# Handout: Fitting an Antibody Fv to the Protease Prp

The target is Prp from Mahella, a cysteine protease that processes a ribosomal protein. The binder is an antibody Fv, with heavy chain VH and light chain VL, each numbered sequentially from its first residue. Every structure and every effect on binding here is computed by a structure prediction model, not measured.

Target sequence: MISVKFYKAENGSIKGFSIEGHANYGDEGGDIVCAAVSMVAQTTALSLQELLNIPIQLEMDKGNMICFLPDEYGRTQDDAQLLLRAMELGLKNIEQGYKGNIRIIEEGV

Starting design, VH and VL: VH: QVQLQQPGTELVKPGASVKLSCKASGYTSTLYSFHWVKQRPGQGLEWIGHIIPEFDRTNYNEKFKRMATLTVDKSSSTAYMQLSSLTSEDSAVYYCARQRLRRLNYIEYWGQGTSVTVSS VL: EIQMTQTTSSLSASLGDRVTISCRASQDIRKRLNWYQQKPDGTVKLLIYYANNLKSGVPSRFSGSGSGTDYSLTISNLEQEDIATYFCQQNYSSRRTFGGGTKLEIK

Folding the sequences together gives this model.
């Protein structure tokens, strides 16, 4: 099972996320969910870093991922939130179709 | 104002094991990792690995994977590194360091190090 | 693994001087490069992160620059307390690596 956490401030803004765990490679559905989650998360982190020039706080290892926005990153705040909300939307859609393979958790920070 | 307390010295015989401790104090965050770094006398810094207790995950430098084991006692905020099958090449200062998961771009707080001497 | 090279192992300078310490990575590390100061007593302190961001509480006479494979730490107006060994460290790979260090001595 893949565990996804979104870390949110009291006002609902997404401050970061983590992706931990994995489905067994070779299991039907598990490979698909693992690949889909990886692509959505990595595309989001890459977009924050390369398209918005945000010095994100990032740790990645074999599909596991921890990403946080810095405390201040200028005028790109709305764009960063759009990308993060798109990530959340996409992963929730995957969760609906694969409930045994992925779980999404919201955590206050 | 996180402080990391490490024992000053350890004397160990070749072939033996040692368990190094690193106690964190002044700490309020729940999302953190501990890093361990080796420094031989007159040499540079060498990363051993880190442990992320929130996710029960450890990552090791391949060079140390067969001899080092990282654990954390969350209730005492104490990180441990066990080193096994020690040789004279393992005589070094071993630093623990702590990183907040919201500050992943750098290793923030460093202990003073434990000097391990492996004597034949 | 990503090798970090500091070609200058030792450097002597006078109080008030401006010095630059170089660091080269074996591949593009996309500015994920930190600078640490190790005092003679072994105390290690972060100075610069993400190539050019000054850590809170570090004097402004320290600065970092670089991109790709080539990075540098500049210390302007050297003070006695700057006697230390300076290490670069890449944070691009999960397996962190350090440069060999540059020992700074003041004449």
């Amino acid at each position: 099972m893949i565990s996804v956490k979104f870390y949110k401030a009291e006002n609902g803004s997404i401050k970061g996320f983590s992706i931990e765990g994995h489905a067994n490679y070779g299991d039907e559905g598990g490979d698909i969910v693992c690949a889909a989650v990886s692509m959505v998360a990595q595309t989001t982190a890459l977009s924050l870093q390369e398209l918005l020039n945000i010095p994100i706080q990032l740790e990645m290892d074999k599909g596991n991922m921890i990403c946080f926005l810095p405390d201040e990153y200028g005028r790109t705040q709305d764009d960063a939130q759009l990308l993060l909300r798109a990530m959340e939307l996409g992963l929730k859609n995957i969760e609906q179709g694969y409930k045994g393979n992925i779980r999404i958790i919201e955590e206050g920070v | 104002q996180v402080q990391l307390q490490q024992p000053g010295t350890e004397l160990v015989k070749p072939g033996a094991s040692v368990k190094l401790s690193c106690k964190a104090s002044g700490y309020t965050s729940t999302l953190y990792s501990f890093h361990w770094v080796k420094q031989r006398p007159g040499q540079g810094l060498e990363w051993i690995g880190h442990i992320i207790p929130e996710f029960d995950r450890t990552n090791y430098n391949e060079k140390f994977k067969r001899m080092a084991t990282l654990t954390v006692d969350k209730s005492s905020s104490t990180a441990y590194m066990q080193l096994s099958s020690l040789t004279s090449e393992d005589s070094a200062v071993y630093y623990c360091a702590r990183q907040r998961l919201r500050r992943l771009n750098y290793i923030e707080y460093w202990g003073q190090g434990t000097s391990v001497t492996v004597s034949s | 693994e990503i090798q970090m090279t500091q070609t200058t192992s030792s450097l002597s300078a006078s109080l008030g001087d401006r010095v630059t310490i170089s660091c080269r990575a074996s591949q593009d590390i996309r500015k994920r490069l930190n600078w640490y100061q190790q005092k003679p007593d072994g105390t290690v302190k972060l100075l610069i992160y993400y190539a050019n961001n000054l850590k809170s509480g570090v004097p402004s006479r320290f600065s970092g620059s670089g991109s790709g494979t080539d990075y540098s730490l500049t210390i302007s107006n050297l003070e006695q307390e700057d006697i230390a060994t300076y290490f670069c460290q890449q944070n691009y790979s999960s397996r962190r690596t350090f440069g060999g260090g540059t020992k700074l001595e003041i004449k």

In the starting model, VH lies across the target's strands. F55 in CDR-H2 rests on S18, E20 and I66, while E54 pairs with K5 and R57 with E20. In CDR-H3, L104 covers Q57, L58, E59 and I66, and R102 and R103 both pair with D71. VL sits beside this: R30 pairs with E50 on a helix, Y50 covers P55 in a loop, and R96 pairs with E59. The starting design is the first incumbent, and each trial mutates the current one.

## 1. VL R32->S and VL R96->I

Problem: What happens when two VL arginines go at once? R32 (CDR-L1) hydrogen-bonds to Q49 and the backbone of I56 and packs against L58. R96 (CDR-L3) forms a salt bridge with E59.

Solution: Predicted affinity falls sharply, and the incumbent stays. The model no longer places the binder with confidence, so new contacts cannot be read. Both mutations remove a positive charge, one of them paired with E59, which probably hurts; their shares cannot be separated.

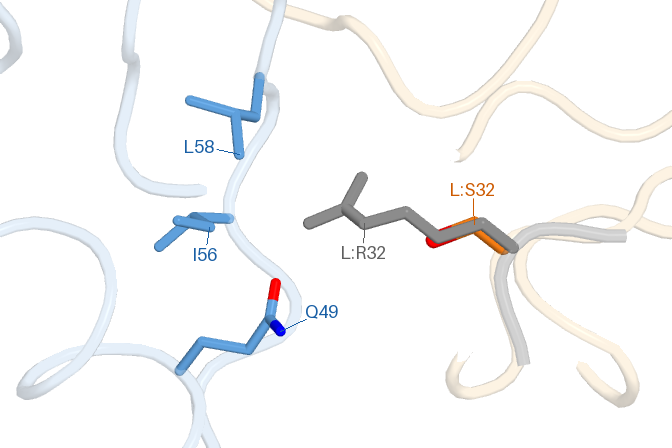
VL R32->S laid onto the earlier design's pose, near target Q49, I56 and L58; old side chain gray, new one orange, target residues blue. Only one of the repeated predictions is pictured each time, with dashes for its possible hydrogen bonds; a bond that most other predictions lack is treated as absent in the text.

## 2. VH F55->I and VH L101->Q

Problem: Can two greasy VH contacts be altered together? F55 (CDR-H2) packs on S18, E20 and I66; L101 (CDR-H3) also packs on I66.

Solution: The pair is predicted to be severely damaging and is dropped. Again no trustworthy placement emerges. Losing an aromatic ring at 55 and an apolar side chain at 101 plausibly weakens the cover over I66, but the trial does not say which loss matters more.

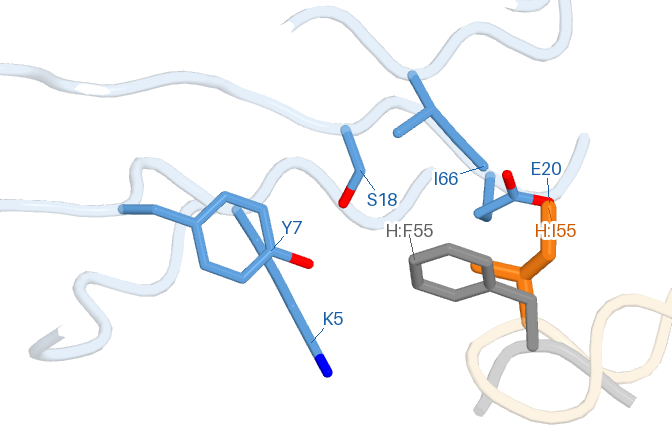
VH F55->I laid onto the earlier design's pose, near target K5, Y7, S18, E20 and I66.

## 3. VH N59->R

Problem: Would a long, positive side chain suit position 59? N59, in CDR-H2, makes only marginal contact with the target's acidic D61.

Solution: The modelled interaction becomes far weaker, so N59 remains. The attraction one might expect between arginine and D61 does not rescue the design, and the binder's placement turns uncertain. The target's K62, also positive, is close by and may count against arginine, though no contacts confirm it.

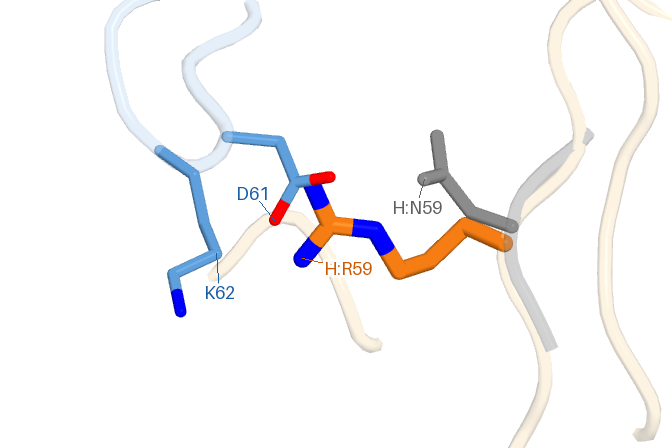
VH N59->R laid onto the earlier design's pose, near target D61 and K62.

## 4. VH L104->G

Problem: Does CDR-H3 need the bulk of L104? This leucine packs on Q57, L58, E59 and I66, and its backbone hydrogen-bonds to Q57.

Solution: The mutation is predicted to be advantageous, and G104 enters the incumbent. Glycine itself only grazes P55, Q57 and P70. Elsewhere, VH L31 gains F68, R57 gains I66 and L101 gains Q57, while E54 loses its salt bridge with K5. Removing the side chain may let its neighbors settle better, though the contact list alone does not prove it.

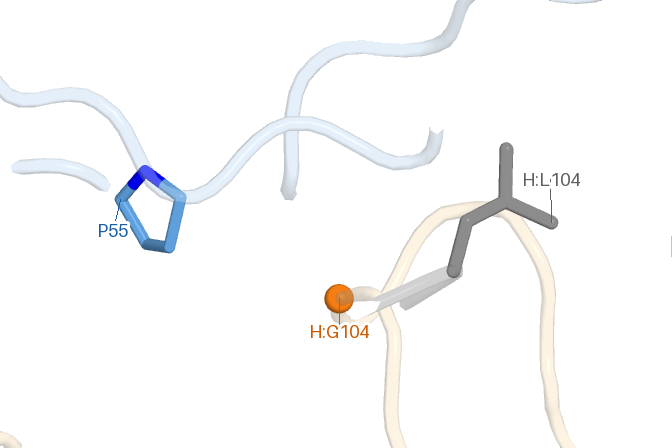
VH L104->G, with the old binder laid onto the new pose, near target P55.

## 5. VH F55->L

Problem: Can another apolar side chain replace F55? In the incumbent, F55 packs on Y7, S18, I66 and F68.

Solution: Predicted affinity falls, and F55 stays. L55 keeps Y7 and I66 but loses S18 and F68. In VL, Y49 and Y50 also lose contacts, with P55 and Q49 respectively. Leucine is apolar but has no aromatic ring, so the broad, flat face of phenylalanine is probably what this patch favors.

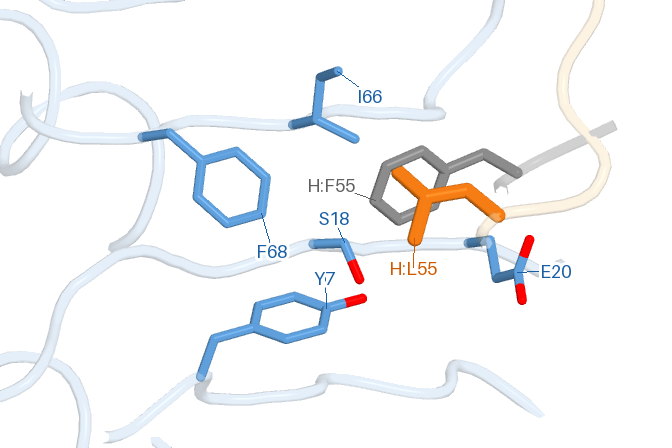
VH F55->L, near target Y7, S18, E20, I66 and F68.

## 6. VH R102->S and VH N105->L

Problem: How does CDR-H3 fare with a shorter residue at 102 and a greasy one at 105? R102 forms a salt bridge and a backbone-to-backbone hydrogen bond with D71 and packs on F68 and K15, despite sharing K15's positive charge. N105 packs on Q57.

Solution: The pair is predicted to be highly damaging and is rejected. The model loses its confident placement. Serine cannot supply the charge that pairs with D71, a likely part of the cost, but N105->L changes at the same time.

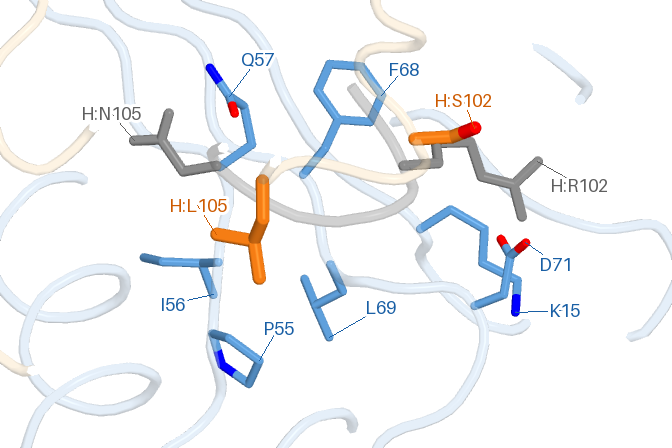
VH R102->S and N105->L, near target K15, P55, I56, Q57, F68, L69 and D71.

## 7. VH I52->V

Problem: Does a slightly smaller side chain matter at position 52? I52, in CDR-H2, only brushes E59 and I66.

Solution: The modelled interaction gets weaker, and I52 is kept. V52 still brushes I66 but no longer E59, while F55 gains contact with E20. Valine is a little smaller, which may leave a looser fit; contacts this faint do not really explain the drop.

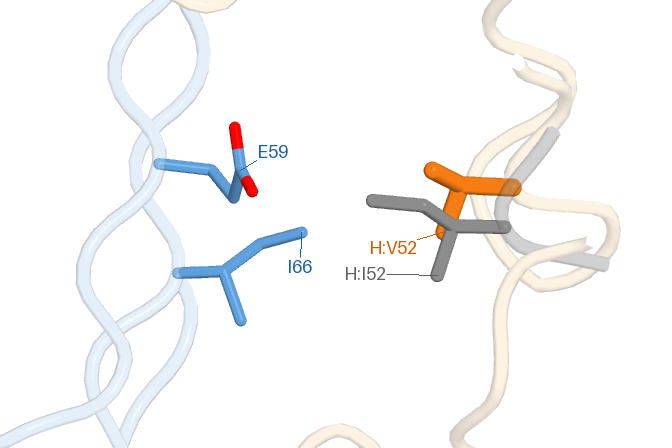
VH I52->V, near target E59 and I66.

## 8. VH N105->L

Problem: What does N105->L do by itself? N105, in CDR-H3, packs on the target's polar Q57.

Solution: It is predicted to be damaging, so N105 stays. L105 keeps Q57 and even adds P55. Around it, R57 trades I66 for N64, and L101 trades Q57 and F68 for E59. Leucine cannot hydrogen-bond through its side chain, so it is probably a poorer partner for Q57 despite the extra contact.

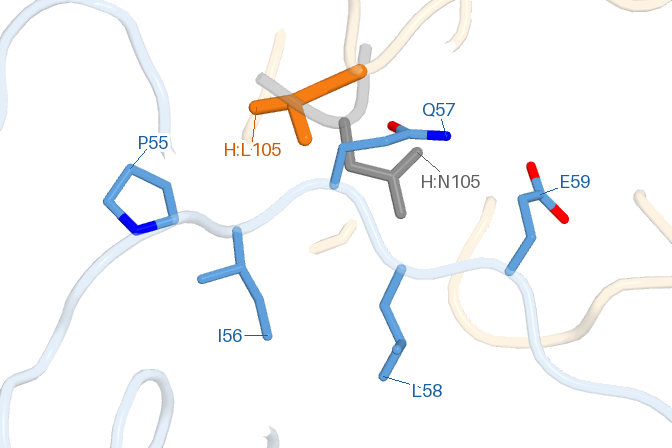
VH N105->L, near target P55, I56, Q57, L58 and E59.

## 9. VH N59->Y

Problem: Might an aromatic residue do more at position 59? N59 still makes only slight contact with D61.

Solution: Predicted affinity rises, and Y59 joins G104 in the incumbent. Y59 packs on E59. Elsewhere, R57 gains N64, N105 gains a hydrogen bond to Q57, and VL R32 gains one to the backbone of I56. Tyrosine's large, uncharged ring probably fills space that asparagine leaves open. Size alone is not enough, since arginine does badly here.

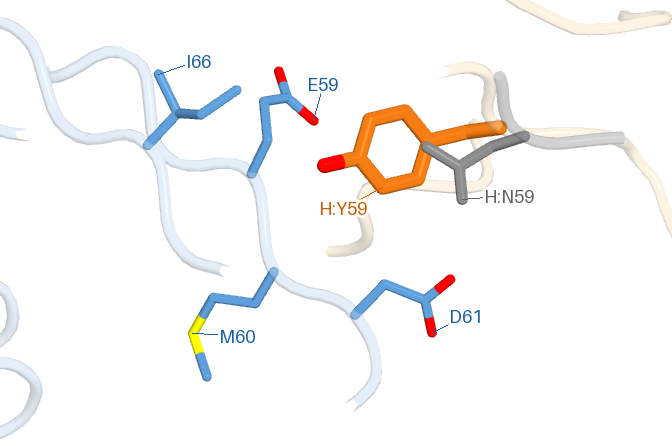
VH N59->Y, near target E59, M60, D61 and I66.

## 10. VH R57->Y and VL R32->V

Problem: Can an arginine be replaced in each chain? VH R57 (CDR-H2) now packs on N64. VL R32 hydrogen-bonds to Q49 and the backbone of I56, and packs on Q49.

Solution: Predicted affinity drops steeply, and neither mutation is kept. Y57 packs on E59, D61 and I66 and hydrogen-bonds to E59; V32 merely packs on P55. The new contacts do not compensate. Both mutations remove positive charge, and valine also gives up hydrogen bonding, but the pair hides each one's share.

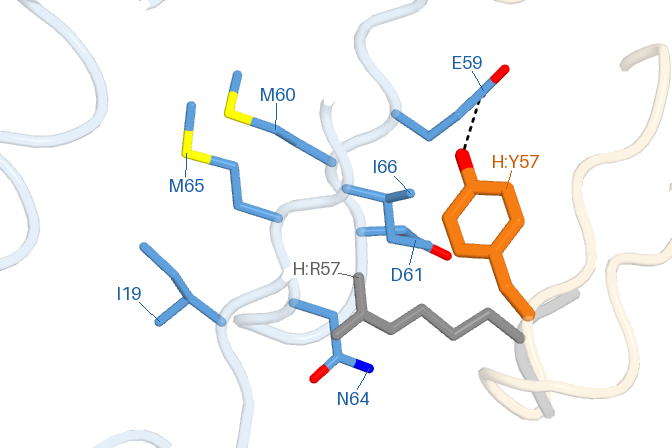
VH R57->Y, near target I19, E59, M60, D61, N64, M65 and I66.

## 11. VH R57->Y

Problem: What does R57->Y do without the VL change? The incumbent's R57 packs on N64.

Solution: Alone, it is still predicted to be severely damaging, and R57 stays. Y57 touches more of the target, packing on E59, D61, N64 and I66, yet N105 loses its hydrogen bond to Q57 and VL R32 loses its bond to Q49. The likely reason is charge: tyrosine lacks arginine's positive charge in a neighborhood containing E20, E59 and D61.

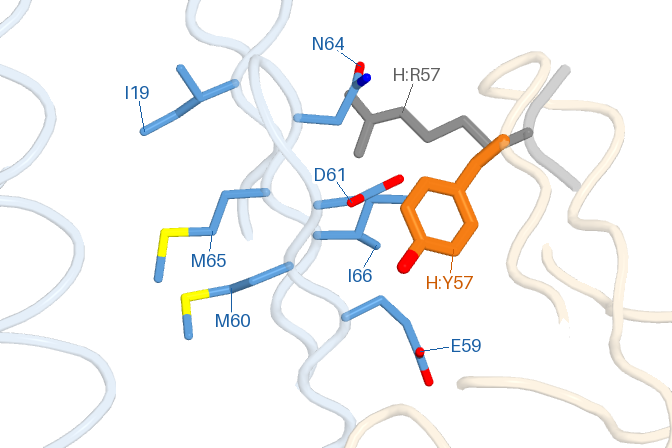
VH R57->Y alone, near target I19, E59, M60, D61, N64, M65 and I66.

## 12. VH Q99->I

Problem: Is a polar side chain needed at position 99? Q99, in CDR-H3, hydrogen-bonds to Q57.

Solution: The modelled interaction becomes much weaker, so Q99 remains. I99 only skims Q57. Isoleucine's side chain cannot hydrogen-bond, which probably leaves the polar Q57 poorly matched.

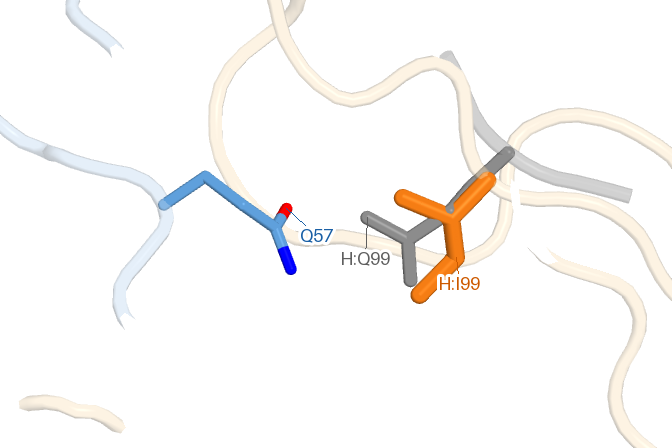
VH Q99->I, near target Q57.

## 13. VH T30->K and VH I52->L

Problem: Can the edge of the VH interface do more? T30, in CDR-H1, has no lasting contact with the target; I52 brushes E59 and I66.

Solution: The pair is predicted to be advantageous, and both mutations enter the incumbent. K30 packs on E107 and forms a salt bridge with it, while L52 makes the same faint contacts as I52. E54 and Y59 gain hydrogen bonds to Y7 and N64. Opposite charges at K30 and E107 offer a natural reason, but no trial separates the two mutations.

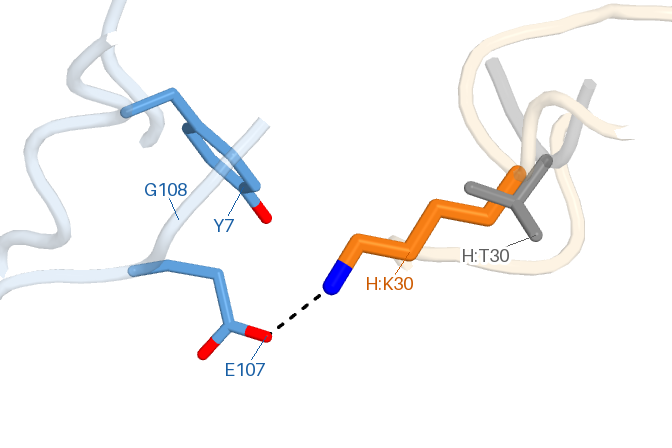
VH T30->K, near target Y7, E107 and G108.

## 14. VH L101->S and VL R32->Y

Problem: Will a small polar residue at VH 101 and an aromatic one at VL 32 serve? L101 packs on Q57. R32 packs on Q49 and hydrogen-bonds to it and to the backbones of I56 and L58.

Solution: Predicted affinity falls heavily, and the incumbent holds. The whole binder shifts: S101 has no steady contact, Y32 packs only on L58, and K30 loses E107. Serine offers little apolar surface and tyrosine no positive charge, both plausible causes that this trial cannot rank.

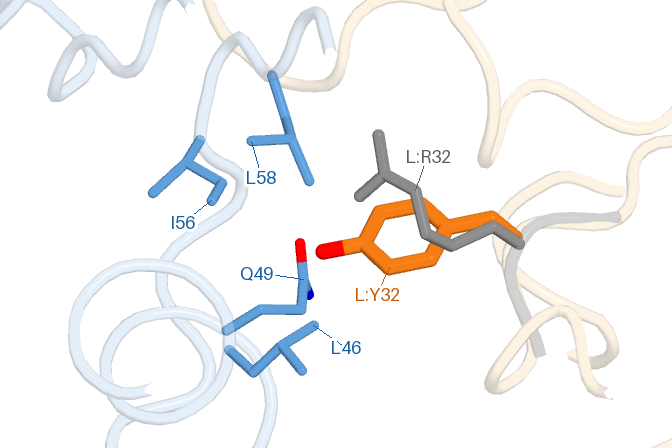
VL R32->Y, with the old binder laid onto the new pose, near target L46, Q49, I56 and L58.

## 15. VH R103->K

Problem: Does the kind of positive residue matter at position 103? R103, in CDR-H3, forms a salt bridge with D71.

Solution: The mutation is predicted to be neutral, and R103 is retained. K103 loses the salt bridge and only brushes P70, while K30 no longer packs on E107. Perhaps the bridge from 103 adds little because R102 also pairs with D71.

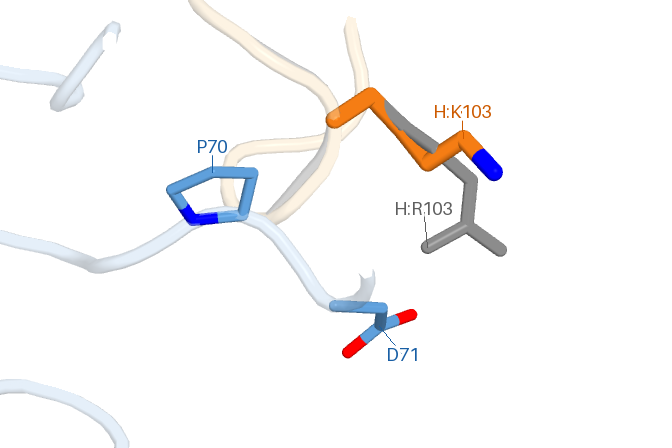
VH R103->K, near target P70 and D71.

## The design that stands at the end

The overall best is the incumbent from trial 13, carrying VH T30->K, I52->L, N59->Y and L104->G. Its modelled interaction is far stronger than the starting design's.

Final design, VH and VL: VH: QVQLQQPGTELVKPGASVKLSCKASGYTSKLYSFHWVKQRPGQGLEWIGHILPEFDRTYYNEKFKRMATLTVDKSSSTAYMQLSSLTSEDSAVYYCARQRLRRGNYIEYWGQGTSVTVSS VL: EIQMTQTTSSLSASLGDRVTISCRASQDIRKRLNWYQQKPDGTVKLLIYYANNLKSGVPSRFSGSGSGTDYSLTISNLEQEDIATYFCQQNYSSRRTFGGGTKLEIK

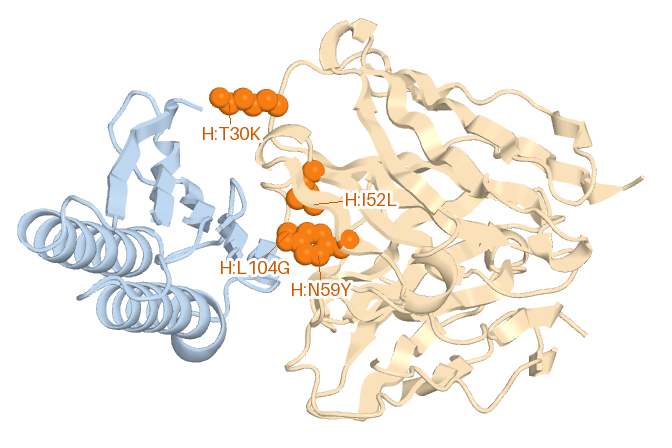
The whole final complex, with the target pale blue, the binder pale orange, and the side chains that differ from the start shown as orange spheres.

## What this target wants from a binder

The predictions favor an aromatic side chain at VH 55, over Y7, S18, I66 and F68; leucine is worse there, and isoleucine fails in a pair. They favor tyrosine at VH 59, beside E59 and D61, but not arginine. VH 57 should stay arginine: tyrosine fails even alone, despite touching more of the target.

Around Q57, polar side chains suit VH 99 and 105, and glycine suits 104. An apolar residue looks useful at 101, and a positive one at 102 facing D71, though both were tested only in pairs. At 103, lysine does about as well as arginine.

At the edge, lysine at VH 30 can meet E107, but its benefit is not separated from that of leucine at 52, where valine is worse than isoleucine. In VL, arginine looks best at 32, near Q49 and I56, and at 96, facing E59; again, the evidence comes only from paired mutations.

What to avoid, then, is giving up positive charge near the target's acidic residues, placing greasy side chains against Q57 at 99 or 105, and judging a mutation by how many contacts it gains.